Designing a helical minibinder against an ABM domain protein

The target, an ABM domain-containing protein from Alphaproteobacteria, poses a problem of mixed chemistry. Its site combines nonpolar side chains, charged groups and exposed backbone, and a binder must make up for the water it displaces from the polar parts.

Target sequence: MSNETIHIHLKVGVPPENAADFEGLMKELVARTKQEPGTLVYEWYRSENGRFWHILERYADAENGDLHVKGFAENYAARFLGLIDSSEAIVSDNATPFIKGVLEGIAPIYVTEQGGFNRF

Starting binder, 74 residues: MNFEMRILLEILKILRLVANPKRYEETMRAIDETEAKVRRRFAEIGESPGGAEEFKRVRKEIIRELEEVLARNK

Co-folded model of the target and the binder:
Amino acid sequence: MSNETIHIHLKVGVPPENAADFEGLMKELVARTKQEPGTLVYEWYRSENGRFWHILERYADAENGDLHVKGFAENYAARFLGLIDSSEAIVSDNATPFIKGVLEGIAPIYVTEQGGFNRF
Amino acid sequence: MNFEMRILLEILKILRLVANPKRYEETMRAIDETEAKVRRRFAEIGESPGGAEEFKRVRKEIIRELEEVLARNK
Repeated sequence: MSNETIHIHLKVGVPPENAADFEGLMKELVARTKQEPGTLVYEWYRSENGRFWHILERYADAENGDLHVKGFAENYAARFLGLIDSSEAIVSDNATPFIKGVLEGIAPIYVTEQGGFNRF
Repeated sequence: MNFEMRILLEILKILRLVANPKRYEETMRAIDETEAKVRRRFAEIGESPGGAEEFKRVRKEIIRELEEVLARNK
């Protein structure tokens, strides 16, 4: 099967007093993650009122998903989780046991691909 | 469970998953001590007025402490 990619969609609430710190963290993460050729999508969106962020992630396969998530867990997770006041996640069910372990505490909804395509 | 406490416990779980093998015992001991502190502090707050703001203050305090522990144990 050609589509082994792992998808993560996070929605997090960021209190206004943490907005500047969260934006700075996002810039660090984007710069670092850009160096991972197996991270195919890493896009951070902010709601119009600035209160919520949506982070869309796509990893080429299990190995590349684990590579990113391990680095995140080791270097950024405490800062990231410390700046939010709500979280929701939707994750493709082909996420590895390691990825599922890291995400367990935010209780993601696991979903199975039913069809579709991408052109990149 | 209170969201602030859930976040702290999740951070601690993550830190256990990625603990540096070279400093494993030291790191796990620090995490265990921090978890005990989290559970004690949140229990104390649940019995006092103004708890919601105090939960947020404890979360910030503990996260700062954890970042310092991690920096020392790289």

All structures and binding outcomes here are computed, and none is measured. Each variant is made from, and compared with, the best design so far, called the parent. Substitutions are always in the binder, and target residues are labelled as such.

Q: What do R6T and I11G, both in helix 1, do?

A: Predicted binding is essentially unchanged, and the parent stays. R6 gives up a hydrogen bond to the backbone of target G105, and position 11 loses most of its packing against target A78 and L81. A new contact between binder L70 and target E74 may partly compensate.

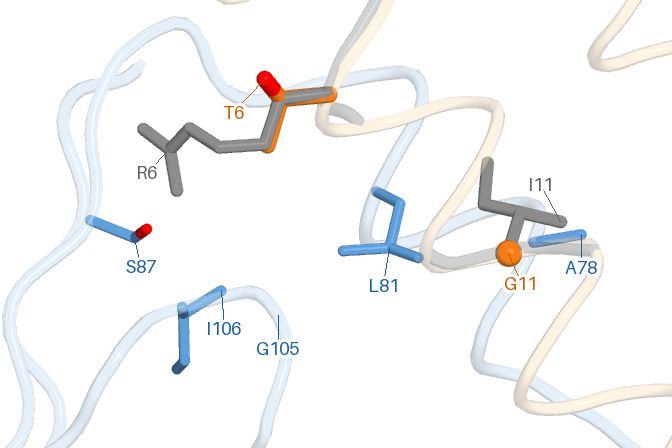
R6T and I11G near target A78, L81 and G105, with old side chains gray, new ones orange and target residues blue. The close-ups each come from a single predicted structure, whose polar contacts are dashed; the text follows the consensus of the predictions, so the two can differ.

Q: How does V18N in helix 1 fare with I63T in helix 3?

A: Predicted binding is reduced. N18 hydrogen-bonds to the backbone of target A73 but leaves target F98, while T63 lets go of target G82. Binder I14 and L17 also lose target V102, suggesting that the new bond cannot replace so much nonpolar contact.

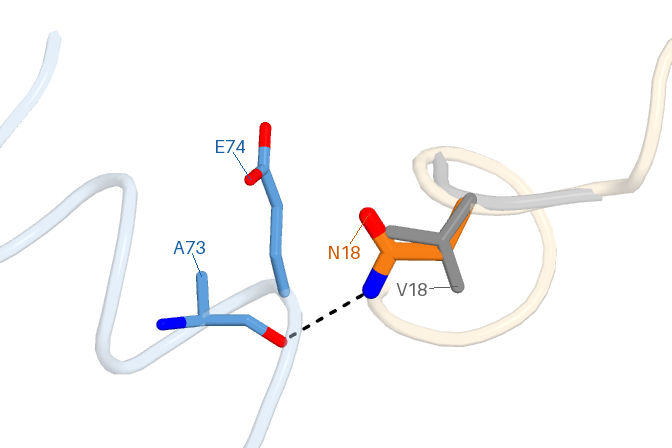
V18N beside target A73 and E74, with the parent laid onto the new pose.

Q: What follows from E10T and I14F in helix 1?

A: The pair comes out behind in the prediction. F14 adds target F72 and L81 to the contacts of isoleucine, but T10 loses the hydrogen bond to target G105, and binder R59 loses backbone bonds too. The bulky ring may shift the fit.

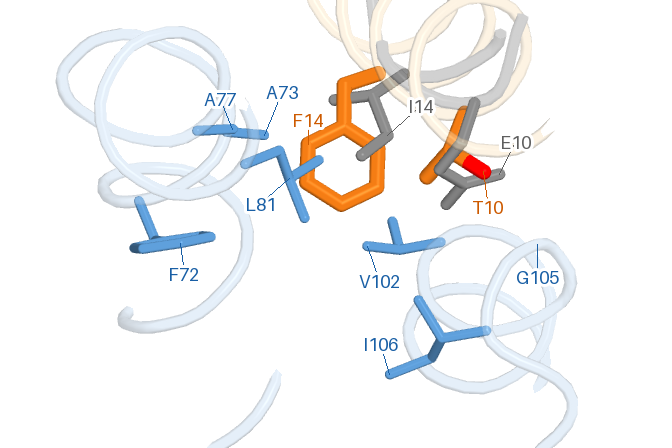
I14F and E10T among target F72, A73, L81, V102 and G105.

Q: What about R6L with R59F in helix 3?

A: Predicted binding stays about level, so neither is kept. L6 leaves target G105. F59 cannot make the arginine's hydrogen bonds to the backbone of target L81, G82 and I84, but still lies against G82. Those bonds appear dispensable.

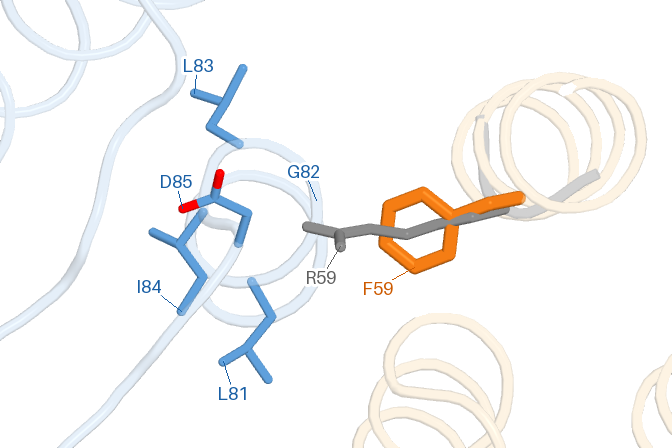
R59F beside target L81, G82 and I84.

Q: How do F3A and L17R in helix 1 compare with the parent?

A: They score far below it. Originally F3 rests on target D85 and S86, and L17 on target G101 and V102. The variant cannot be placed reliably, so lost packing toward both ends of the helix is only a likely explanation.

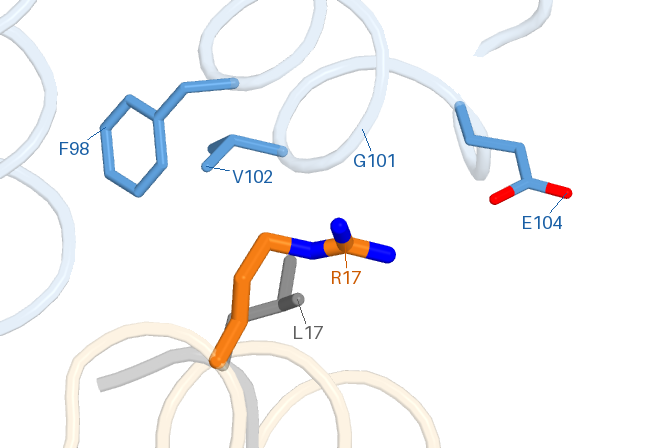
L17R near target F98, G101, V102 and E104.

Q: What happens with E10K and I14L?

A: Predicted binding is sharply reduced. One substitution reverses a charge beside target G105, and the other reshapes the side chain against target A73, A77 and V102. No dependable arrangement emerges to show which matters more.

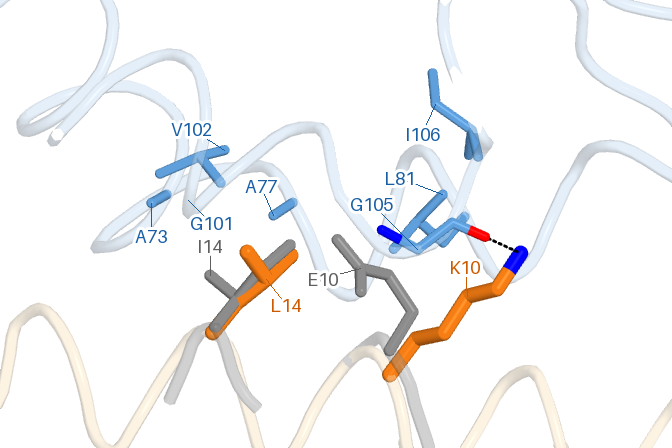
E10K and I14L near target A73, A77, V102 and G105.

Q: And F3S with I14M?

A: The calculation strongly disfavors them. Serine removes the ring lying on target D85 and S86, while methionine puts a flexible chain where isoleucine meets target A73, A77 and V102. Both could loosen the packing, though the new contacts are uncertain.

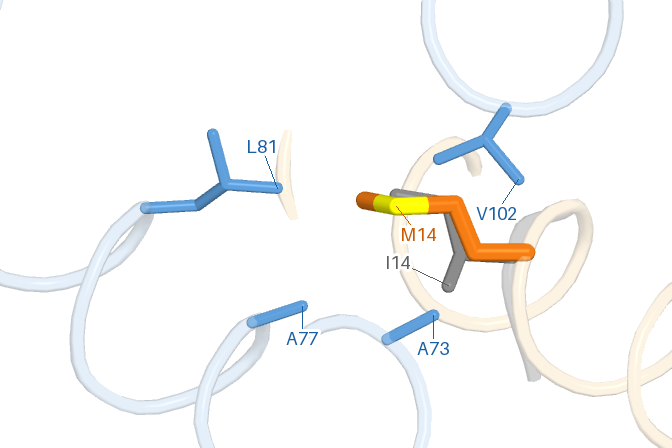
I14M near target A73, A77, L81 and V102.

Q: What does I11L do alongside R59F?

A: Predicted binding is improved, and both pass into the new parent. L11 keeps target A78 and L81 and reaches A77, which binder I14 releases. F59 again trades backbone bonds for simple contact with target G82. Since R59F with R6L makes little difference, leucine may be the helpful change, but it is not tested alone.

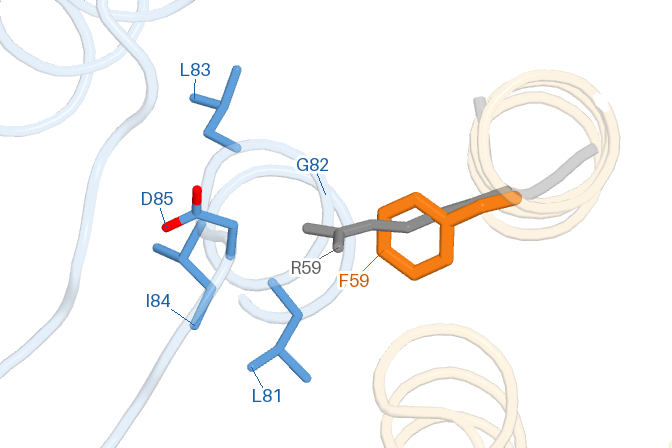
R59F beside target L81, G82 and I84.

Q: How do F3R and L17K fare?

A: They come out far behind in the prediction. R3 replaces the ring's packing across target I84, D85 and S86 with a backbone hydrogen bond to I84. K17 keeps target G101 but loses V102, and binder L11 slips off target L81. Charged chains seem poor replacements for this nonpolar cover.

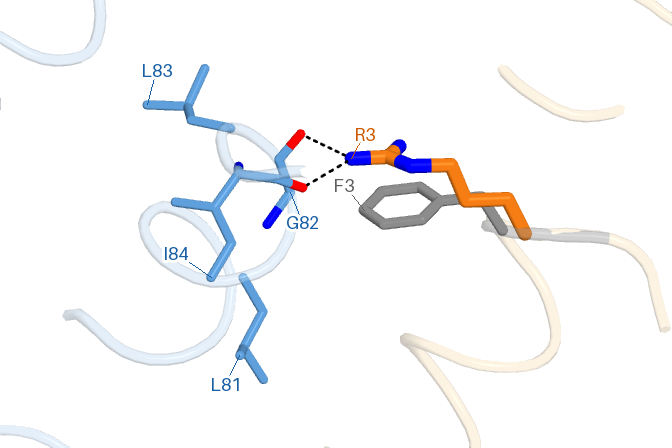
F3R near target L81, G82 and I84, with the parent laid onto the new pose.

Q: What is the effect of I7R and I14N in helix 1?

A: The variant scores below the parent. R7 stays on target L81 and bonds to its backbone and that of target I84. N14 bonds to the backbone of target V102 but leaves A73. Binder F3 meanwhile loses its packing, which may outweigh the added hydrogen bonds.

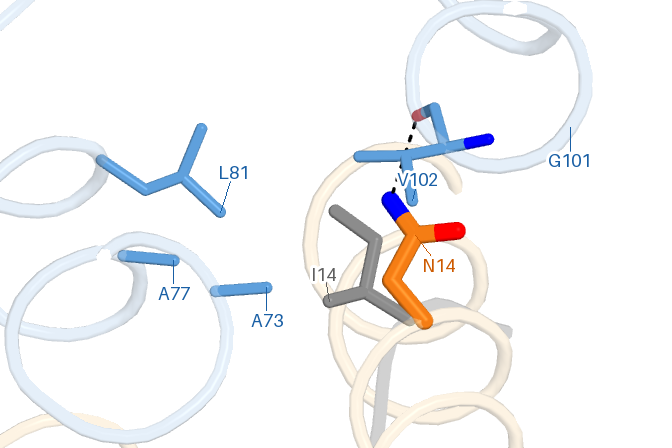
I14N among target A73, A77 and V102.

Q: What comes of E10G with T27I in helix 2?

A: Predicted binding is greatly improved, and this variant becomes the parent. E10 bonds to target G105 but holds a negative charge near target E104. Glycine only grazes G105, and binder I14 regains target A77. Less repulsion and bulk may let the helix settle. Position 27 makes no lasting target contact either way, though an effect through the binder's fold remains possible.

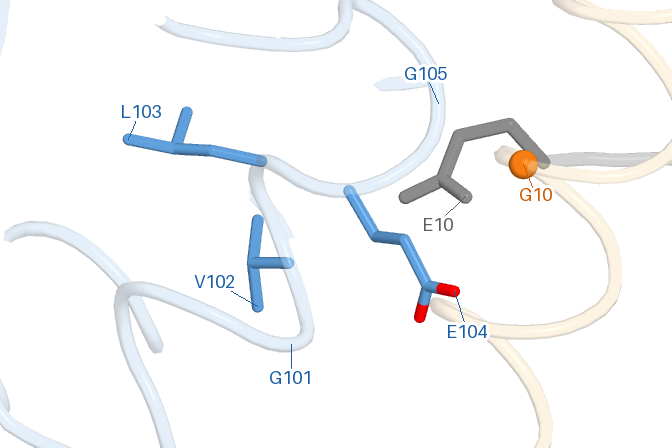
E10G beside target V102, E104 and G105.

Q: What about G10R with L70D in helix 3?

A: Predicted binding is greatly reduced, with no trustworthy placement. Arginine restores bulk near target G105, and aspartate puts a negative charge where leucine touches target E74. Crowding and repulsion are both plausible.

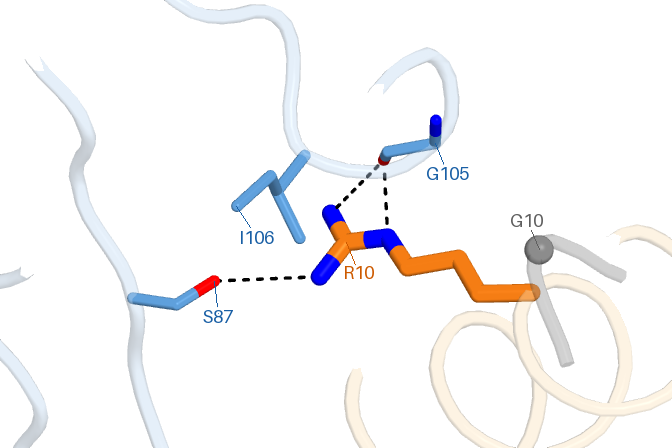
G10R near target S87, G105 and I106.

Q: How does V18K fare with K74F at the binder's tail?

A: The pair scores far below the parent. V18 sits against target E74 and F98, whereas binder K74 only brushes target N75. That makes the loss of valine the likelier cause, but the modelled complex is too uncertain to confirm it.

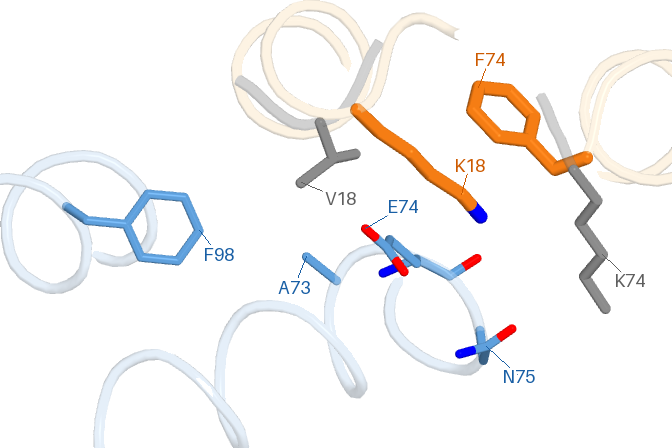
V18K and K74F near target E74, N75 and F98.

Q: What do F3L and I63M do?

A: They are strongly disfavored by the calculation, although both stay nonpolar. L3 keeps target D85 but loses I84 and S86, and M63 moves from target G82 to A78. Shape appears to matter as well as hydrophobicity.

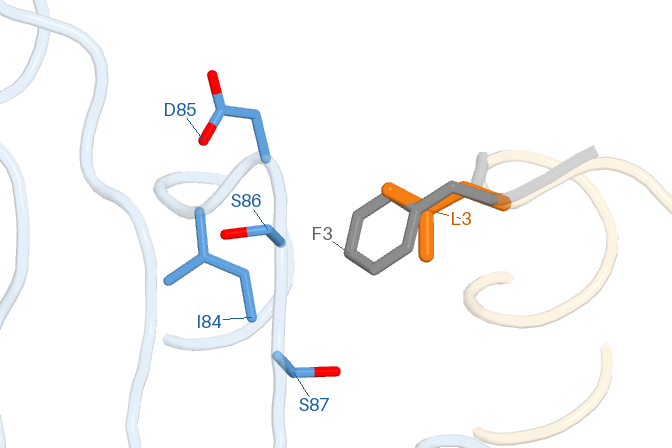
F3L beside target I84, D85 and S86.

Q: What happens with I14L and L70R?

A: Predicted binding is reduced. L14 retains target A73, A77 and V102, while R70 keeps target E74 and adds N75. Binder E67 also gains target R79, so the contacts do not explain the decline.

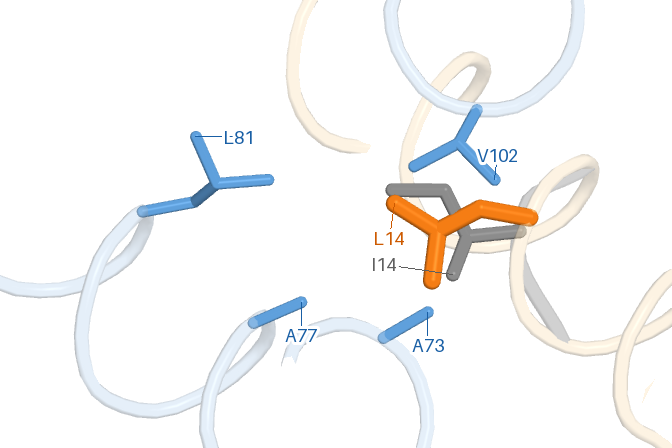
I14L among target A73, A77, L81 and V102.

Q: And F59D with L70A?

A: This variant comes out behind in the prediction. D59 no longer rests on target G82, and A70 scarcely reaches target E74. The smaller side chains probably leave helix 3 with too little contact.

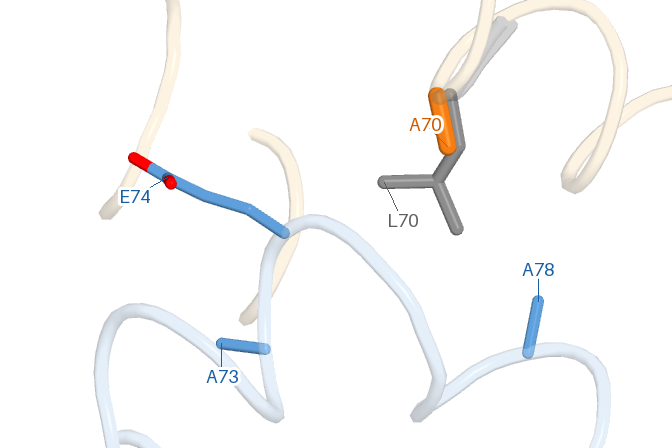
L70A near target A73, E74 and A78.

Q: How do F3D and R6Q compare with the parent?

A: They score below it. D3 gives up packing on target I84, D85 and S86 and brings a like charge near D85. Position 6 touches the target only lightly before and after, so the missing ring is the more probable cause.

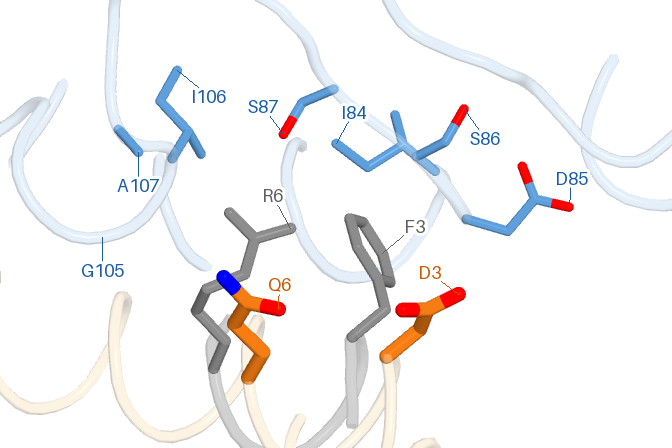
F3D and R6Q near target I84, D85, S86 and G105.

Q: What follows from R6I and K13R in helix 1?

A: The calculation disfavors the pair. R13 preserves the salt bridge to target E104 but loses lysine's contact with target G101, and binder I14 leaves target A77. I6 remains peripheral, near target G105. Lysine may fit better at 13, though its role is not isolated.

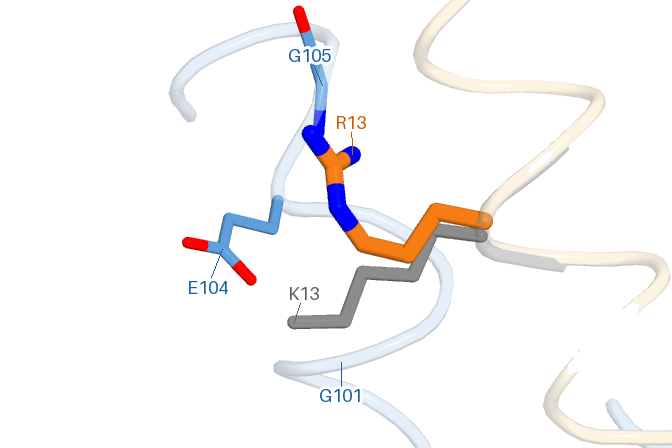
K13R beside target G101, E104 and G105.

Q: What do F55R and L70F in helix 3 do?

A: They come out ahead in the prediction, and both are kept. F70 holds target E74 and extends to A78, although binder I14 loses target A77. The broader ring may explain the gain. Position 55 makes no persistent target contact, but an indirect contribution cannot be excluded.

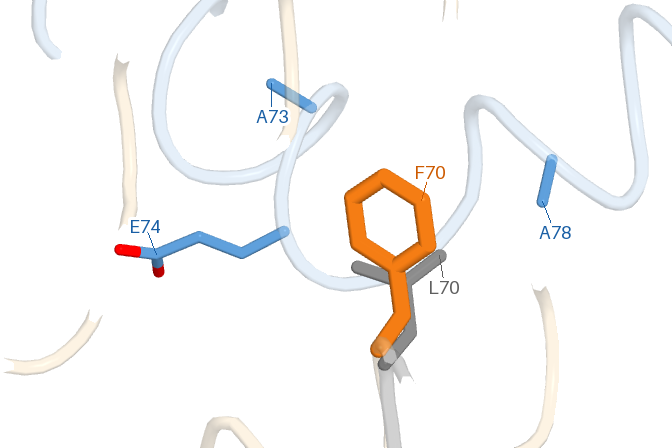
L70F beside target A73, E74 and A78.

This last variant is the best overall, with predicted binding far above that of the start. It carries E10G, I11L, T27I, F55R, R59F and L70F, and its interface is modelled with confidence.

Final sequence: MNFEMRILLGLLKILRLVANPKRYEEIMRAIDETEAKVRRRFAEIGESPGGAEERKRVFKEIIRELEEVFARNK

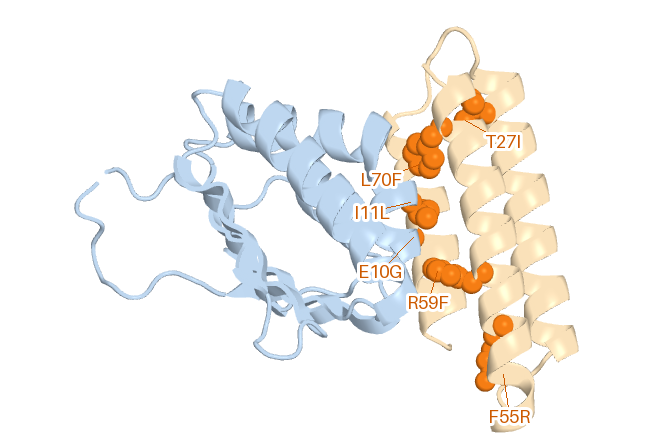
The final complex, with the target pale blue, the binder pale orange and side chains that differ from the start as orange spheres.

The predictions favor a well-fitted nonpolar face on helix 1. It has an aromatic ring at 3 over target I84, D85 and S86, with I7 and L11 on target L81, I14 on target A73 and V102, L17 on target G101 and V102, and V18 on target F98. Glycine is the preferred residue among those tried at 10, and K13 supplies a salt bridge to target E104. On helix 3, the favored design places F59 and I63 over target G82, E67 along target A78 and R79, and F70 against target E74 and A78.

Because substitutions come in pairs, these preferences are inferences. The calculations generally disfavor replacing the ring at 3, reshaping I14, placing a long charged chain at 10, or putting charges at 17, 18 and 70. They favor keeping close nonpolar packing over trading it for hydrogen bonds to the target's backbone.